# Reshaping a minibinder against ribosomal protein uS2

The surface covered by this binder is the exposed side of a target helix, together with a neighbouring loop and strand. Leucine and alanine side chains lie along its middle, with polar and charged residues around them. It belongs to bacterial uS2, a protein of the small ribosomal subunit.

Target sequence: MSIAPQIQDLLEAGVHFGHQTSRWNPKMRKFIFAERNGIYIIDLKKTSRQIELAQALARDVISRGDRVLFVCTKRQLRGIIQSEAERSNSFHVTERWLGGMLTNFSTIKKQIRRLRDLERGQEEGAFDFYTKKERLMLDREREKLEKYLVGVKDMARIPGALFVVDARKERIAVNEANKLGIPVIAIADTNADPDLLTVPIAGNDDAIRSVGLIAGAISDAIIEARAAMPAEDRRRADEVEATVYSSETGESAPADDDRKGGQKRRPRRKRRPRPEVIANLRGSGEGEGGEGE

Starting minibinder, 80 residues: MKKKFFSKSARSKMLQIILMFNSKIFQFKNTKNPELYDKLEDLFDEMFDILVKNMKDPEDGKKFEELVEKMLKVIEELEQ

Folding the sequences together gives this model.
């Protein structure tokens, strides 16, 4: 069973250092232990309990077969968050949150599909017939898509929960999750609004050690829940799935997207790799960007 | 599901109740009755301890239900 960090570990990581007293959000009062040298000191007993609650939520998400999305675009913290998300086989967004990543997920899925098409075409040599300029433009598009979408390439449906570092910086992601009823776990420094969060974890959201310790605790719970799920869920799934085994071989289409736009799952990769790919790159598809939704 | 799976289903249900109270507590942090707010937080901590300590005692379920009722009474007082 994964263990929330001990109070001593939280202290050593500097989790308890909040913002200057003039910049606090009064809603965070319940998480503040004291003030020292003009800085609020976070009550680590409450931090530890919120970490345990977040771990319980993450385990519940995993037990349902869902995954967690880690969100952190702070430059100093991207690496540790990406590492913990990868370690726990979770999704991540660490470069930039694209507006509509959750609320307009159908568009994001199209961008992910485009990324995969570009990767496949490059690996299979489908672009070898193009000029150097055309190949360069395709590679720049691939790099741009990879930069923003690497952490969500395997995300077939919206996540069961978010883990967010710095809810104020990531307010767009938090707002989208709340609109969809997706639980939000977030490190909440003393200037955060905990009312926007499902599980506010009071703590320092700027220090690598603090963020790494908290994110690591969430990842540990995810890993443990996933490892435990096959044995226990298999026994339960065998009993329940023995009554619904037909759904796997299914009269209904195996790809649920078939009901929207994929009914005629068209093999498109071989027929038209060059003309459509080039048209999208050369500005025939000039509508990319500008119009926010 | 089946009765022998209720411990996991019961934990998920307790988690949902705790998450609801966790969100609700912040509505009262600026109350003019801080003693009542402290009582609310103490009760929440007790409910939380039951869930997170991996309860194995059937009496923990009954205690959890008693704590929920106490929480609702304190919330009702705070809303006045």
């Amino acid at each position: 069973m994964s263990i929330a960090p001990q109070i001593q570990d939280l202290l050593e990581a500097g989790v308890h250092f909040g913002h200057q007293t003039s910049r606090w959000n009064p809603k965070m009062r319940k998480f503040i232990f004291a003030e020292r040298n003009g800085i609020y000191i976070i009550d680590l007993k409450k931090t530890s309990r919120q970490i345990e609650l977040a771990q319980a939520l993450a385990r519940d998400v995993i037990s349902r077969g869902d995954r967690v999305l880690f969100v952190c675009t702070k430059r100093q913290l991207r690496g540790i968050i990406q590492s913990e998300a990868e370690r726990s086989n979770s999704f991540h967004v660490t470069e930039r949150w694209l507006g509509g990543m959750l609320t307009n997920f159908s568009t994001i899925k199209k961008q992910i599909r485009r990324l995969r098409d570009l990767e496949r075409g490059q690996e299979e040599g489908a672009f070898d017939f193009y000029t150097k300029k055309e190949r360069l433009m395709l590679d720049r598009e691939r790099e741009k898509l990879e930069k923003y979408l690497v952490g969500v390439k395997d995300m077939a449906r919206i996540p069961g929960a978010l883990f967010v570092v710095d809810a104020r910086k990531e307010r767009i992601a938090v707002n989208e999750a709340n609109k969809l009823g997706i639980p939000v776990i977030a490190i909440a420094d003393t200037n955060a609004d905990p009312d926007l969060l499902t599980v506010p974890i009071a703590g320092n959201d700027d220090a690598i050690r603090s963020v790494g310790l908290i994110a690591g605790a969430i990842s540990d719970a995810i890993i443990e829940a996933r490892a435990a799920m096959p044995a226990e869920d298999r026994r339960r799934a065998d009993e329940v799935e023995a009554t619904v085994y037909s759904s796997e071989t299914g009269e209904s289409a195996p790809a649920d997207d078939d009901r929207k736009g994929g009914q005629k799952r068209r093999p498109r990769r071989k027929r038209r790799p060059r003309p459509e790919v080039i048209a999208n790159l050369r500005g025939s598809g000039e509508g990319e960007g500008g119009e926010g939704e | 599901m089946k009765k022998k799976f209720f411990s996991k289903s019961a934990r998920s249900k307790m988690l949902q109740i705790i998450l609801m109270f966790n969100s609700k507590i912040f509505q009262f942090k600026n109350t003019k009755n801080p003693e009542l707010y402290d009582k609310l937080e103490d009760l929440f901590d007790e409910m939380f301890d039951i869930l997170v300590k991996n309860m194995k005692d059937p009496e923990d379920g009954k205690k959890f239900e008693e704590l929920v009722e106490k929480m609702l009474k304190v919330i009702e007082e705070l809303e006045q």

Every structure and every verdict on binding here comes from a computed prediction, with nothing measured.

At the start, the binder's helix 1 reaches from target D60, past L53 and T198, to F31 and P200. Helix 2 runs alongside target K46, R49 and E52. Each step makes one or more substitutions in the incumbent, the best design so far, and is compared with it. Substitutions always refer to the binder.

## Step 1: N22F

N22F is predicted to weaken binding sharply. In helix 1, N22 hydrogen-bonds to target Q50 and the backbone of T198 while resting against L53. Phenylalanine is bulkier and can make neither bond, which probably explains the loss, although the variant has no reliable pose to inspect. The starting design remains the incumbent.

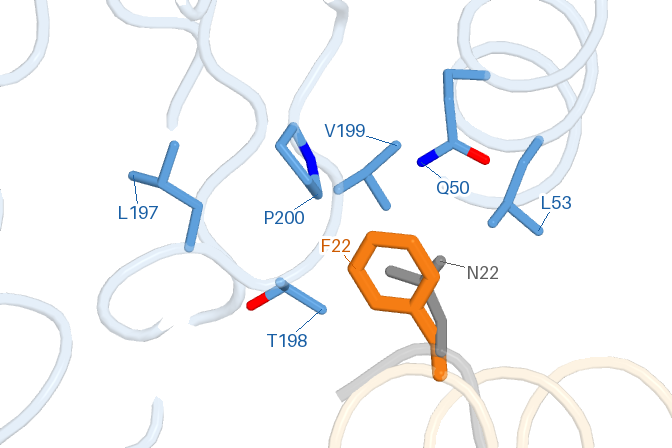
N22F laid onto the earlier pose near target Q50, L53 and T198, with the old side chain gray, the new one orange and target residues blue. Here and below, any dashes link polar atoms that lie close in one sampled model; the text counts only contacts that most of the models share.

## Step 2: N30D

N30D leaves predicted binding about the same. N30, in the loop after helix 1, has no stable contact with the target, whereas D30 forms a salt bridge with target R29. An exposed ion pair may barely repay the cost of displacing water from its charges. The substitution is not kept.

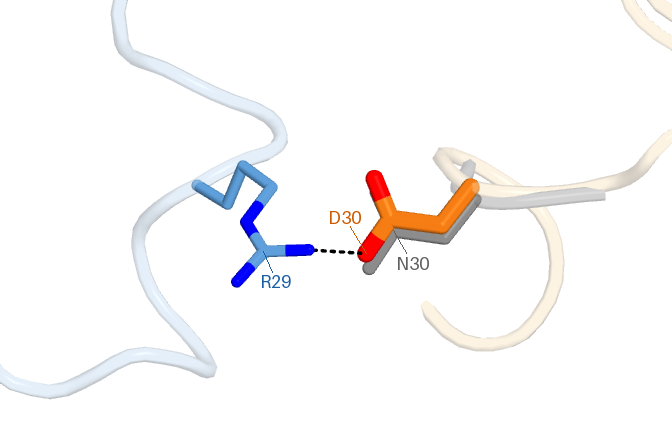
N30D beside target R29, with the old binder laid onto the new pose.

## Step 3: L19K

With L19K, binding is predicted to weaken greatly. L19 in helix 1 nestles against target L53 and T198, and the lysine variant cannot be placed with confidence. The likely problem is that a charge, which needs water or a partner, replaces a branched hydrocarbon in a largely nonpolar spot. L19 stays.

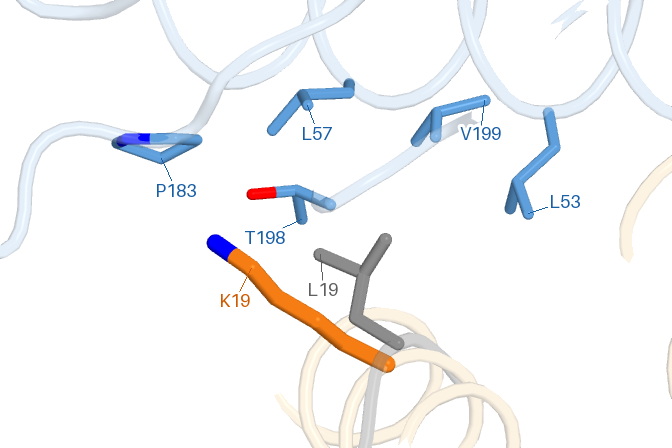
L19K laid onto the earlier pose, among target L53, L57, T198 and V199.

## Step 4: I18W

I18W is predicted to weaken binding by a wide margin. I18 in helix 1 only grazes target L53, yet with tryptophan there, no dependable pose emerges. A light contact need not mean spare room: the large ring may crowd the interface or disturb the binder's own packing. The incumbent is unchanged.

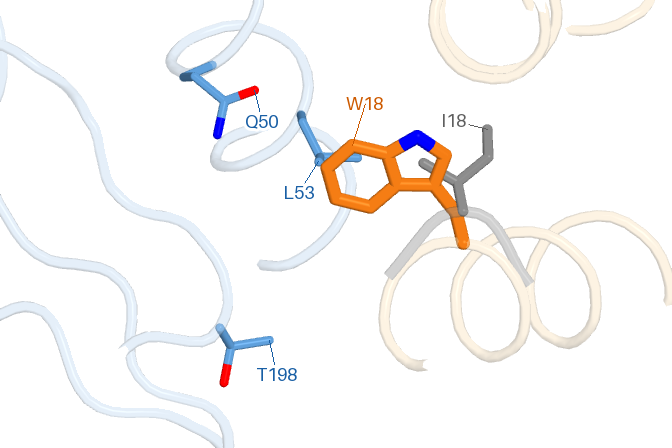
I18W with target Q50, L53 and T198.

## Step 5: S12H+Q27H

Together, S12H+Q27H are predicted to strengthen binding. Near the beginning of helix 1, S12 hydrogen-bonds to target D60. H12 keeps that bond, adds one to target R64 and lays its ring against both residues. At the far end of the helix, neither Q27 nor H27 holds a steady contact.

Histidine offers polar atoms and a flat packing surface, so position 12 is a plausible source of the gain, but the substitutions are not tested separately. Both enter the incumbent.

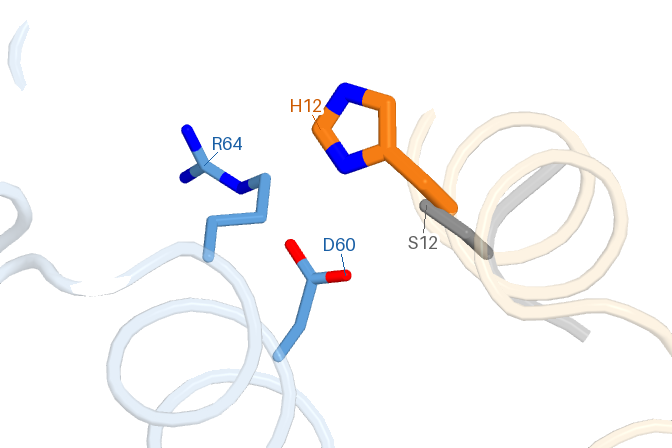
S12H with target D60 and R64.

## Step 6: L19A+D45E

The prediction for L19A+D45E is a severe weakening of binding. In the incumbent, L19 lies against target L53 and T198, and D45 in helix 2 forms a salt bridge with target R49. The variant's placement is too uncertain to assign contacts.

Alanine could leave a cavity, while glutamate keeps the charge but extends its reach. Taken with L19K, this suggests a need for nonpolar bulk at position 19, though D45E may share the blame. Neither is retained.

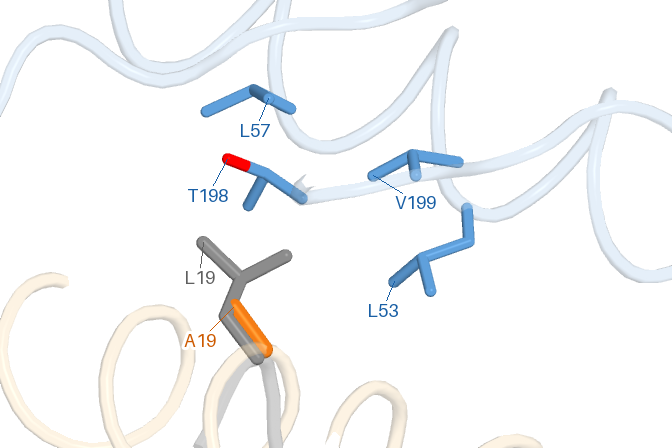
L19A laid onto the earlier pose, near target L53, L57 and T198.

## Step 7: K29G

K29G is predicted to strengthen binding. K29, in the loop between helices 1 and 2, leans on target K27, whereas G29 merely brushes target R29. Added packing therefore cannot readily explain the gain. Removing a positive charge may ease repulsion from target K27, R29 and K30, or glycine may let the loop turn more comfortably. G29 is carried forward.

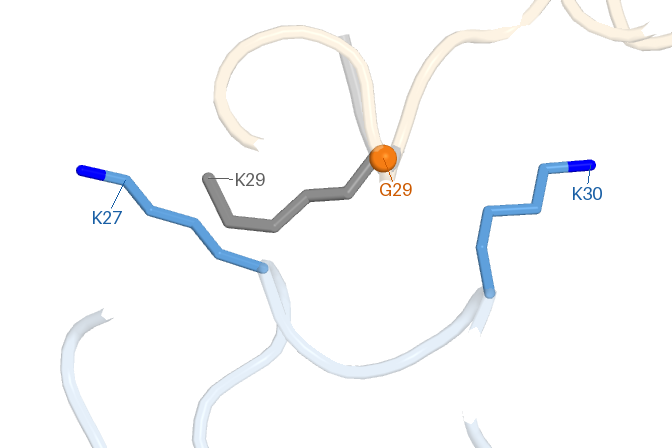
K29G near target K27 and K30, with the old binder laid onto the new pose.

## Step 8: F5Y

F5Y makes no appreciable difference to predicted binding. Position 5 lies in the binder's N-terminal loop, where neither ring engages the target consistently, so the added hydroxyl has no lasting partner there. The pose shifts, but the incumbent stands.

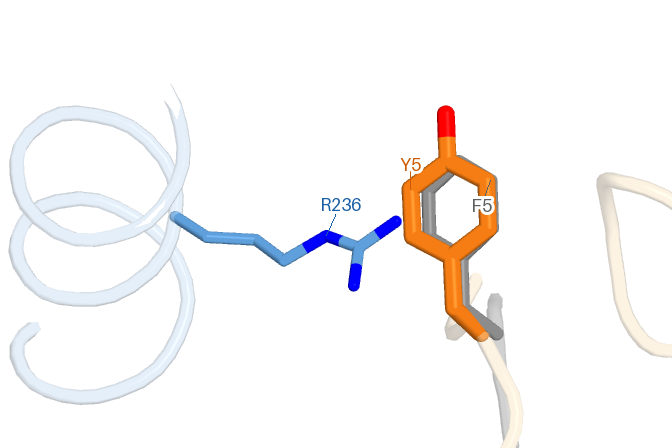
F5Y and target R236, with the old binder laid onto the new pose.

## Step 9: K13E

Predicted binding holds level with K13E. This helix 1 position lacks a persistent target contact with either charge, which probably explains why the reversal matters little despite some movement of the pose. K13 is retained.

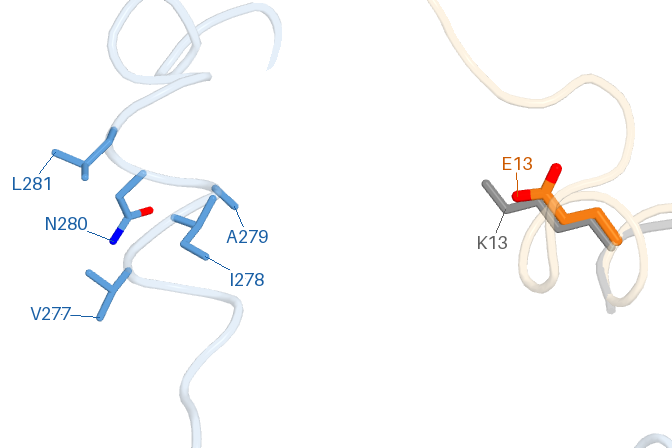
K13E with target residues V277 through L281.

## Step 10: S23A

After S23A, modelled binding is essentially unchanged. The binder sits somewhat differently, but neither serine nor alanine at this helix 1 position makes steady contact with the target. The serine hydroxyl appears dispensable, and the substitution is not adopted.

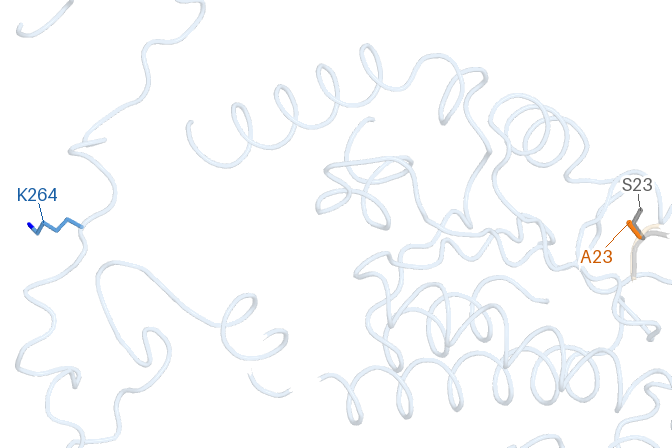
S23A with target K264.

## Step 11: I17V

I17V is predicted neither to strengthen nor to weaken binding noticeably. It trims a carbon from a helix 1 side chain that has no regular target partner before or after. The pose moves without evident benefit, and the incumbent keeps I17.

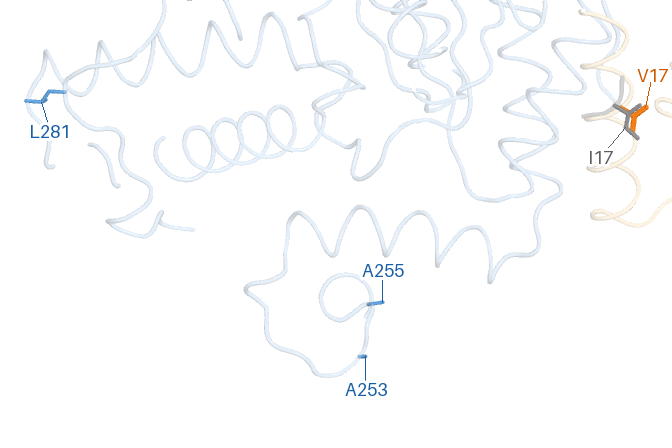
I17V with target A253, A255 and L281.

## Step 12: F44W

Binding is predicted to strengthen with F44W. F44 in helix 2 scarcely reaches target L53, while the larger W44 settles against it. The pose shifts, and binder D45 gains a backbone hydrogen bond with target R49.

Better coverage of the nonpolar leucine is a reasonable explanation, perhaps helped by the new bond. Tryptophan fares very differently at position 18, beside the same leucine, so the value of extra bulk seems to depend on where it comes from. W44 joins the incumbent.

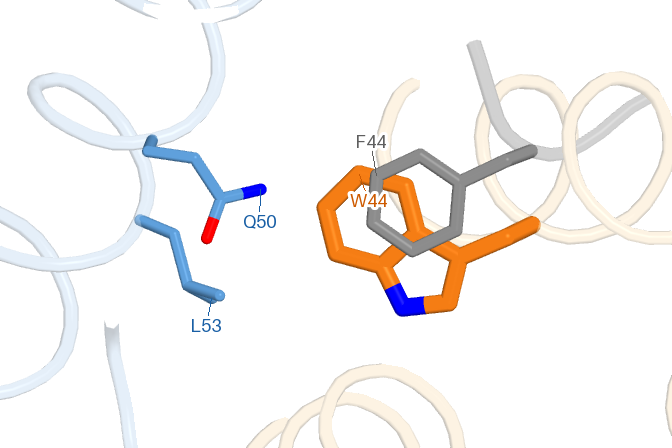
F44W with target Q50 and L53.

## Step 13: M14I+F48V

M14I+F48V is predicted to weaken binding. Position 14 in helix 1 has no stable target contact in either form. In helix 2, F48 spreads across target R49, E52 and L53, but V48 reaches only R49.

As the pose adjusts, binder W44 meets target R49 and binder L51 meets target A56. Meanwhile, binder N30 loses the contact it now has with target P26, and the backbone hydrogen bond between binder D45 and target R49 disappears. Loss of the broad aromatic surface is the likelier cause, although M14I could affect the binder's fold. Both are dropped.

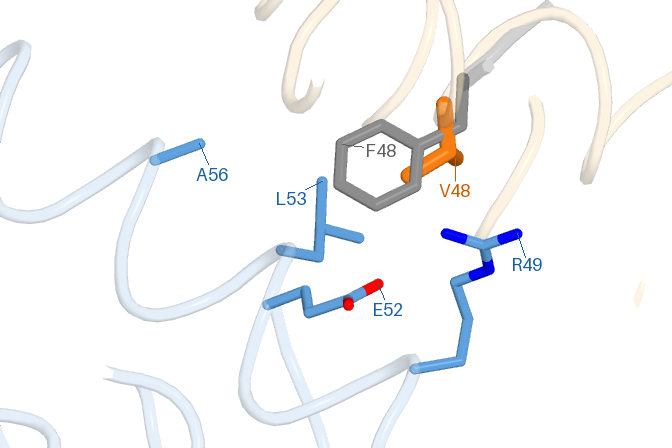
F48V with target R49, E52, L53 and A56.

## Step 14: S23Q+V52L

The pair S23Q+V52L is predicted to strengthen binding. Neither original residue has a steady hold on the target. In the shifted pose, Q23 in helix 1 hydrogen-bonds to the backbone of target L197 and rests on T198. L52 in helix 2 makes only glancing contact with target R49, E52 and R59.

Glutamine seems long enough to reach a loop that serine and alanine do not, which fits the neutral result of S23A. Its contribution cannot be separated from that of V52L, and both pass into the incumbent.

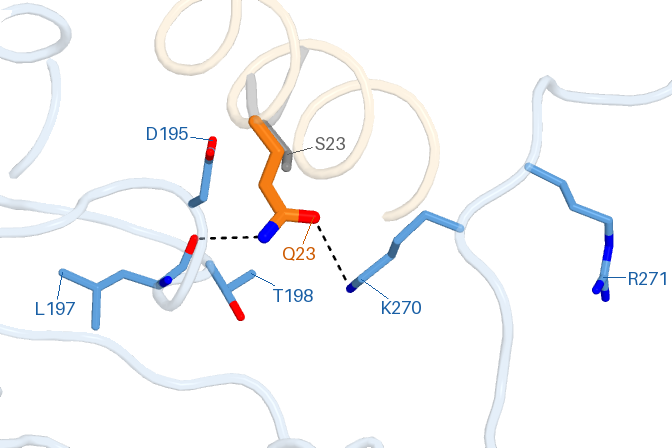
S23Q with target D195, L197 and T198.

## Step 15: N30D+P34Y

N30D+P34Y leaves computed binding roughly where it is. In the binder's loop, D30 keeps the contact of N30 with target P26 and adds target K27. At the start of helix 2, P34 just skims target K30, whereas Y34 lies against target R29 and hydrogen-bonds to it. The pose shifts, and binder E41 gains packing against target K30.

The added contacts bring no clear advantage, and they do not reveal why. The incumbent stays.

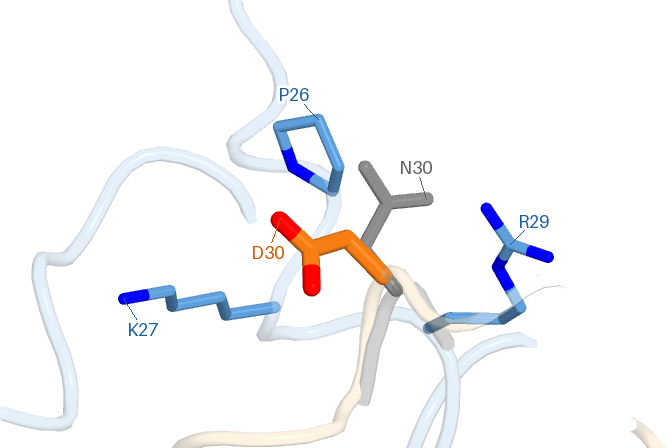
N30D with target P26, K27 and R29.

## Step 16: S9E+P34Y

Little change in binding is predicted for S9E+P34Y. Position 9 in helix 1 finds no lasting partner as serine or glutamate. With the pose again displaced, Y34 trades the proline's faint contact with target K30 for packing against target R29. Neither pairing suggests that this tyrosine adds much, and neither substitution is kept.

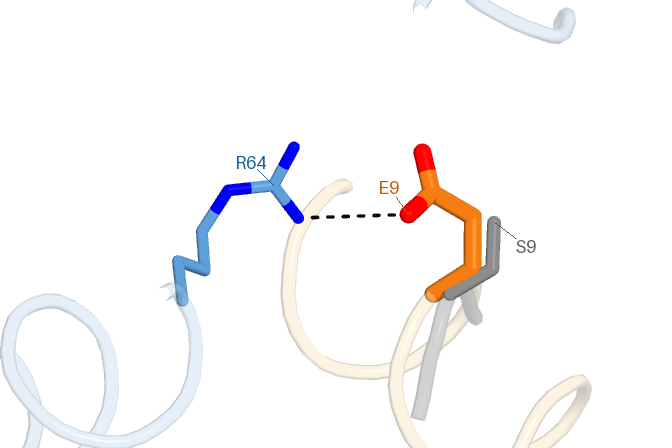
S9E with target R64.

## Step 17: N30D

N30D alone, now in the current incumbent, has no clear effect on predicted binding. N30 touches target P26, and D30 touches both P26 and K27 in a shifted pose. The salt bridge from step 2 is absent, but the outcome is the same, suggesting that a negative charge here earns little despite the basic residues nearby. N30 remains.

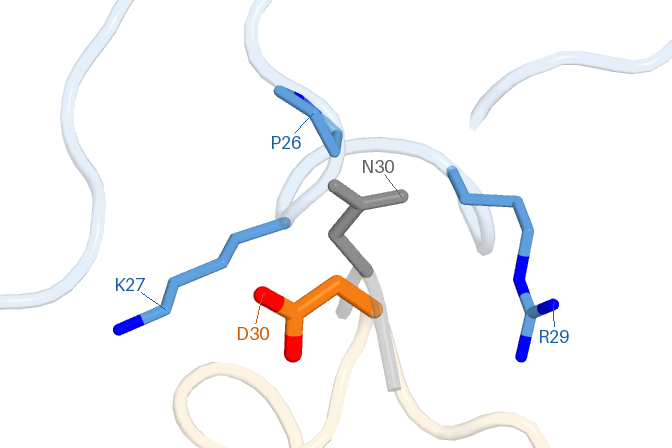
N30D alongside target P26, K27 and R29.

## The resulting design

The best design is the incumbent from step 14, carrying S12H+S23Q+Q27H+K29G+F44W+V52L. Relative to the start, these substitutions are predicted to strengthen binding greatly, and the interface is modelled with confidence.

Final sequence: MKKKFFSKSARHKMLQIILMFNQKIFHFGNTKNPELYDKLEDLWDEMFDILLKNMKDPEDGKKFEELVEKMLKVIEELEQ

In this model, binder H12 hydrogen-bonds to target D60 and still lies against R64, though without the hydrogen bond to R64 seen in step 5. Binder H27, initially without a partner, now hydrogen-bonds to target D195. Helix 3 meets the target's C-terminal region, with binder F64 against L281 and binder E65 paired with R282, contacts that no step tests directly.

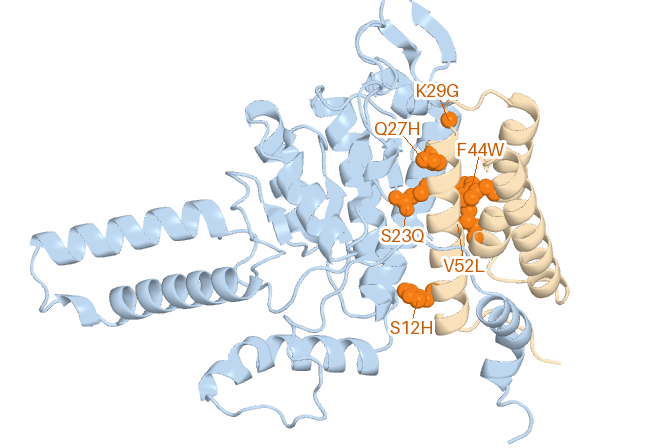
The whole final complex, with the target pale blue, the binder pale orange and side chains that differ from the start shown as orange spheres.

## What this target wants from a binder

The predictions favor well-fitted nonpolar side chains over target L53, A56 and L57. The binder supplies leucines at positions 15 and 19 from helix 1, and broad aromatic rings, W44 and F48, from helix 2. Single substitutions support L19 and W44, while the case for F48 comes from a paired change. L15, like F26 against target F31, P194 and P200, is supported by modelled contacts alone.

Around this patch, the predictions favor polar side chains that reach a specific partner. N22 links target Q50 to the backbone of T198, Q23 reaches the backbone of target L197, and H12 covers target D60 and R64, although these last two each arrive with another substitution. Acidic binder residues complete the edge, with E41 facing target K46, and D45 and D49 facing target R49. Beside the target's basic stretch from K27 to K30, glycine is preferred to lysine at binder position 29.

The changes to avoid, on these predictions, are a large aromatic ring at 18 or 22, lysine at 19, and probably smaller side chains at 19 or 48. The substitutions tried at 5, 9, 13 and 17, which make no steady contact, offer little, as do extra peripheral contacts from 30 and 34.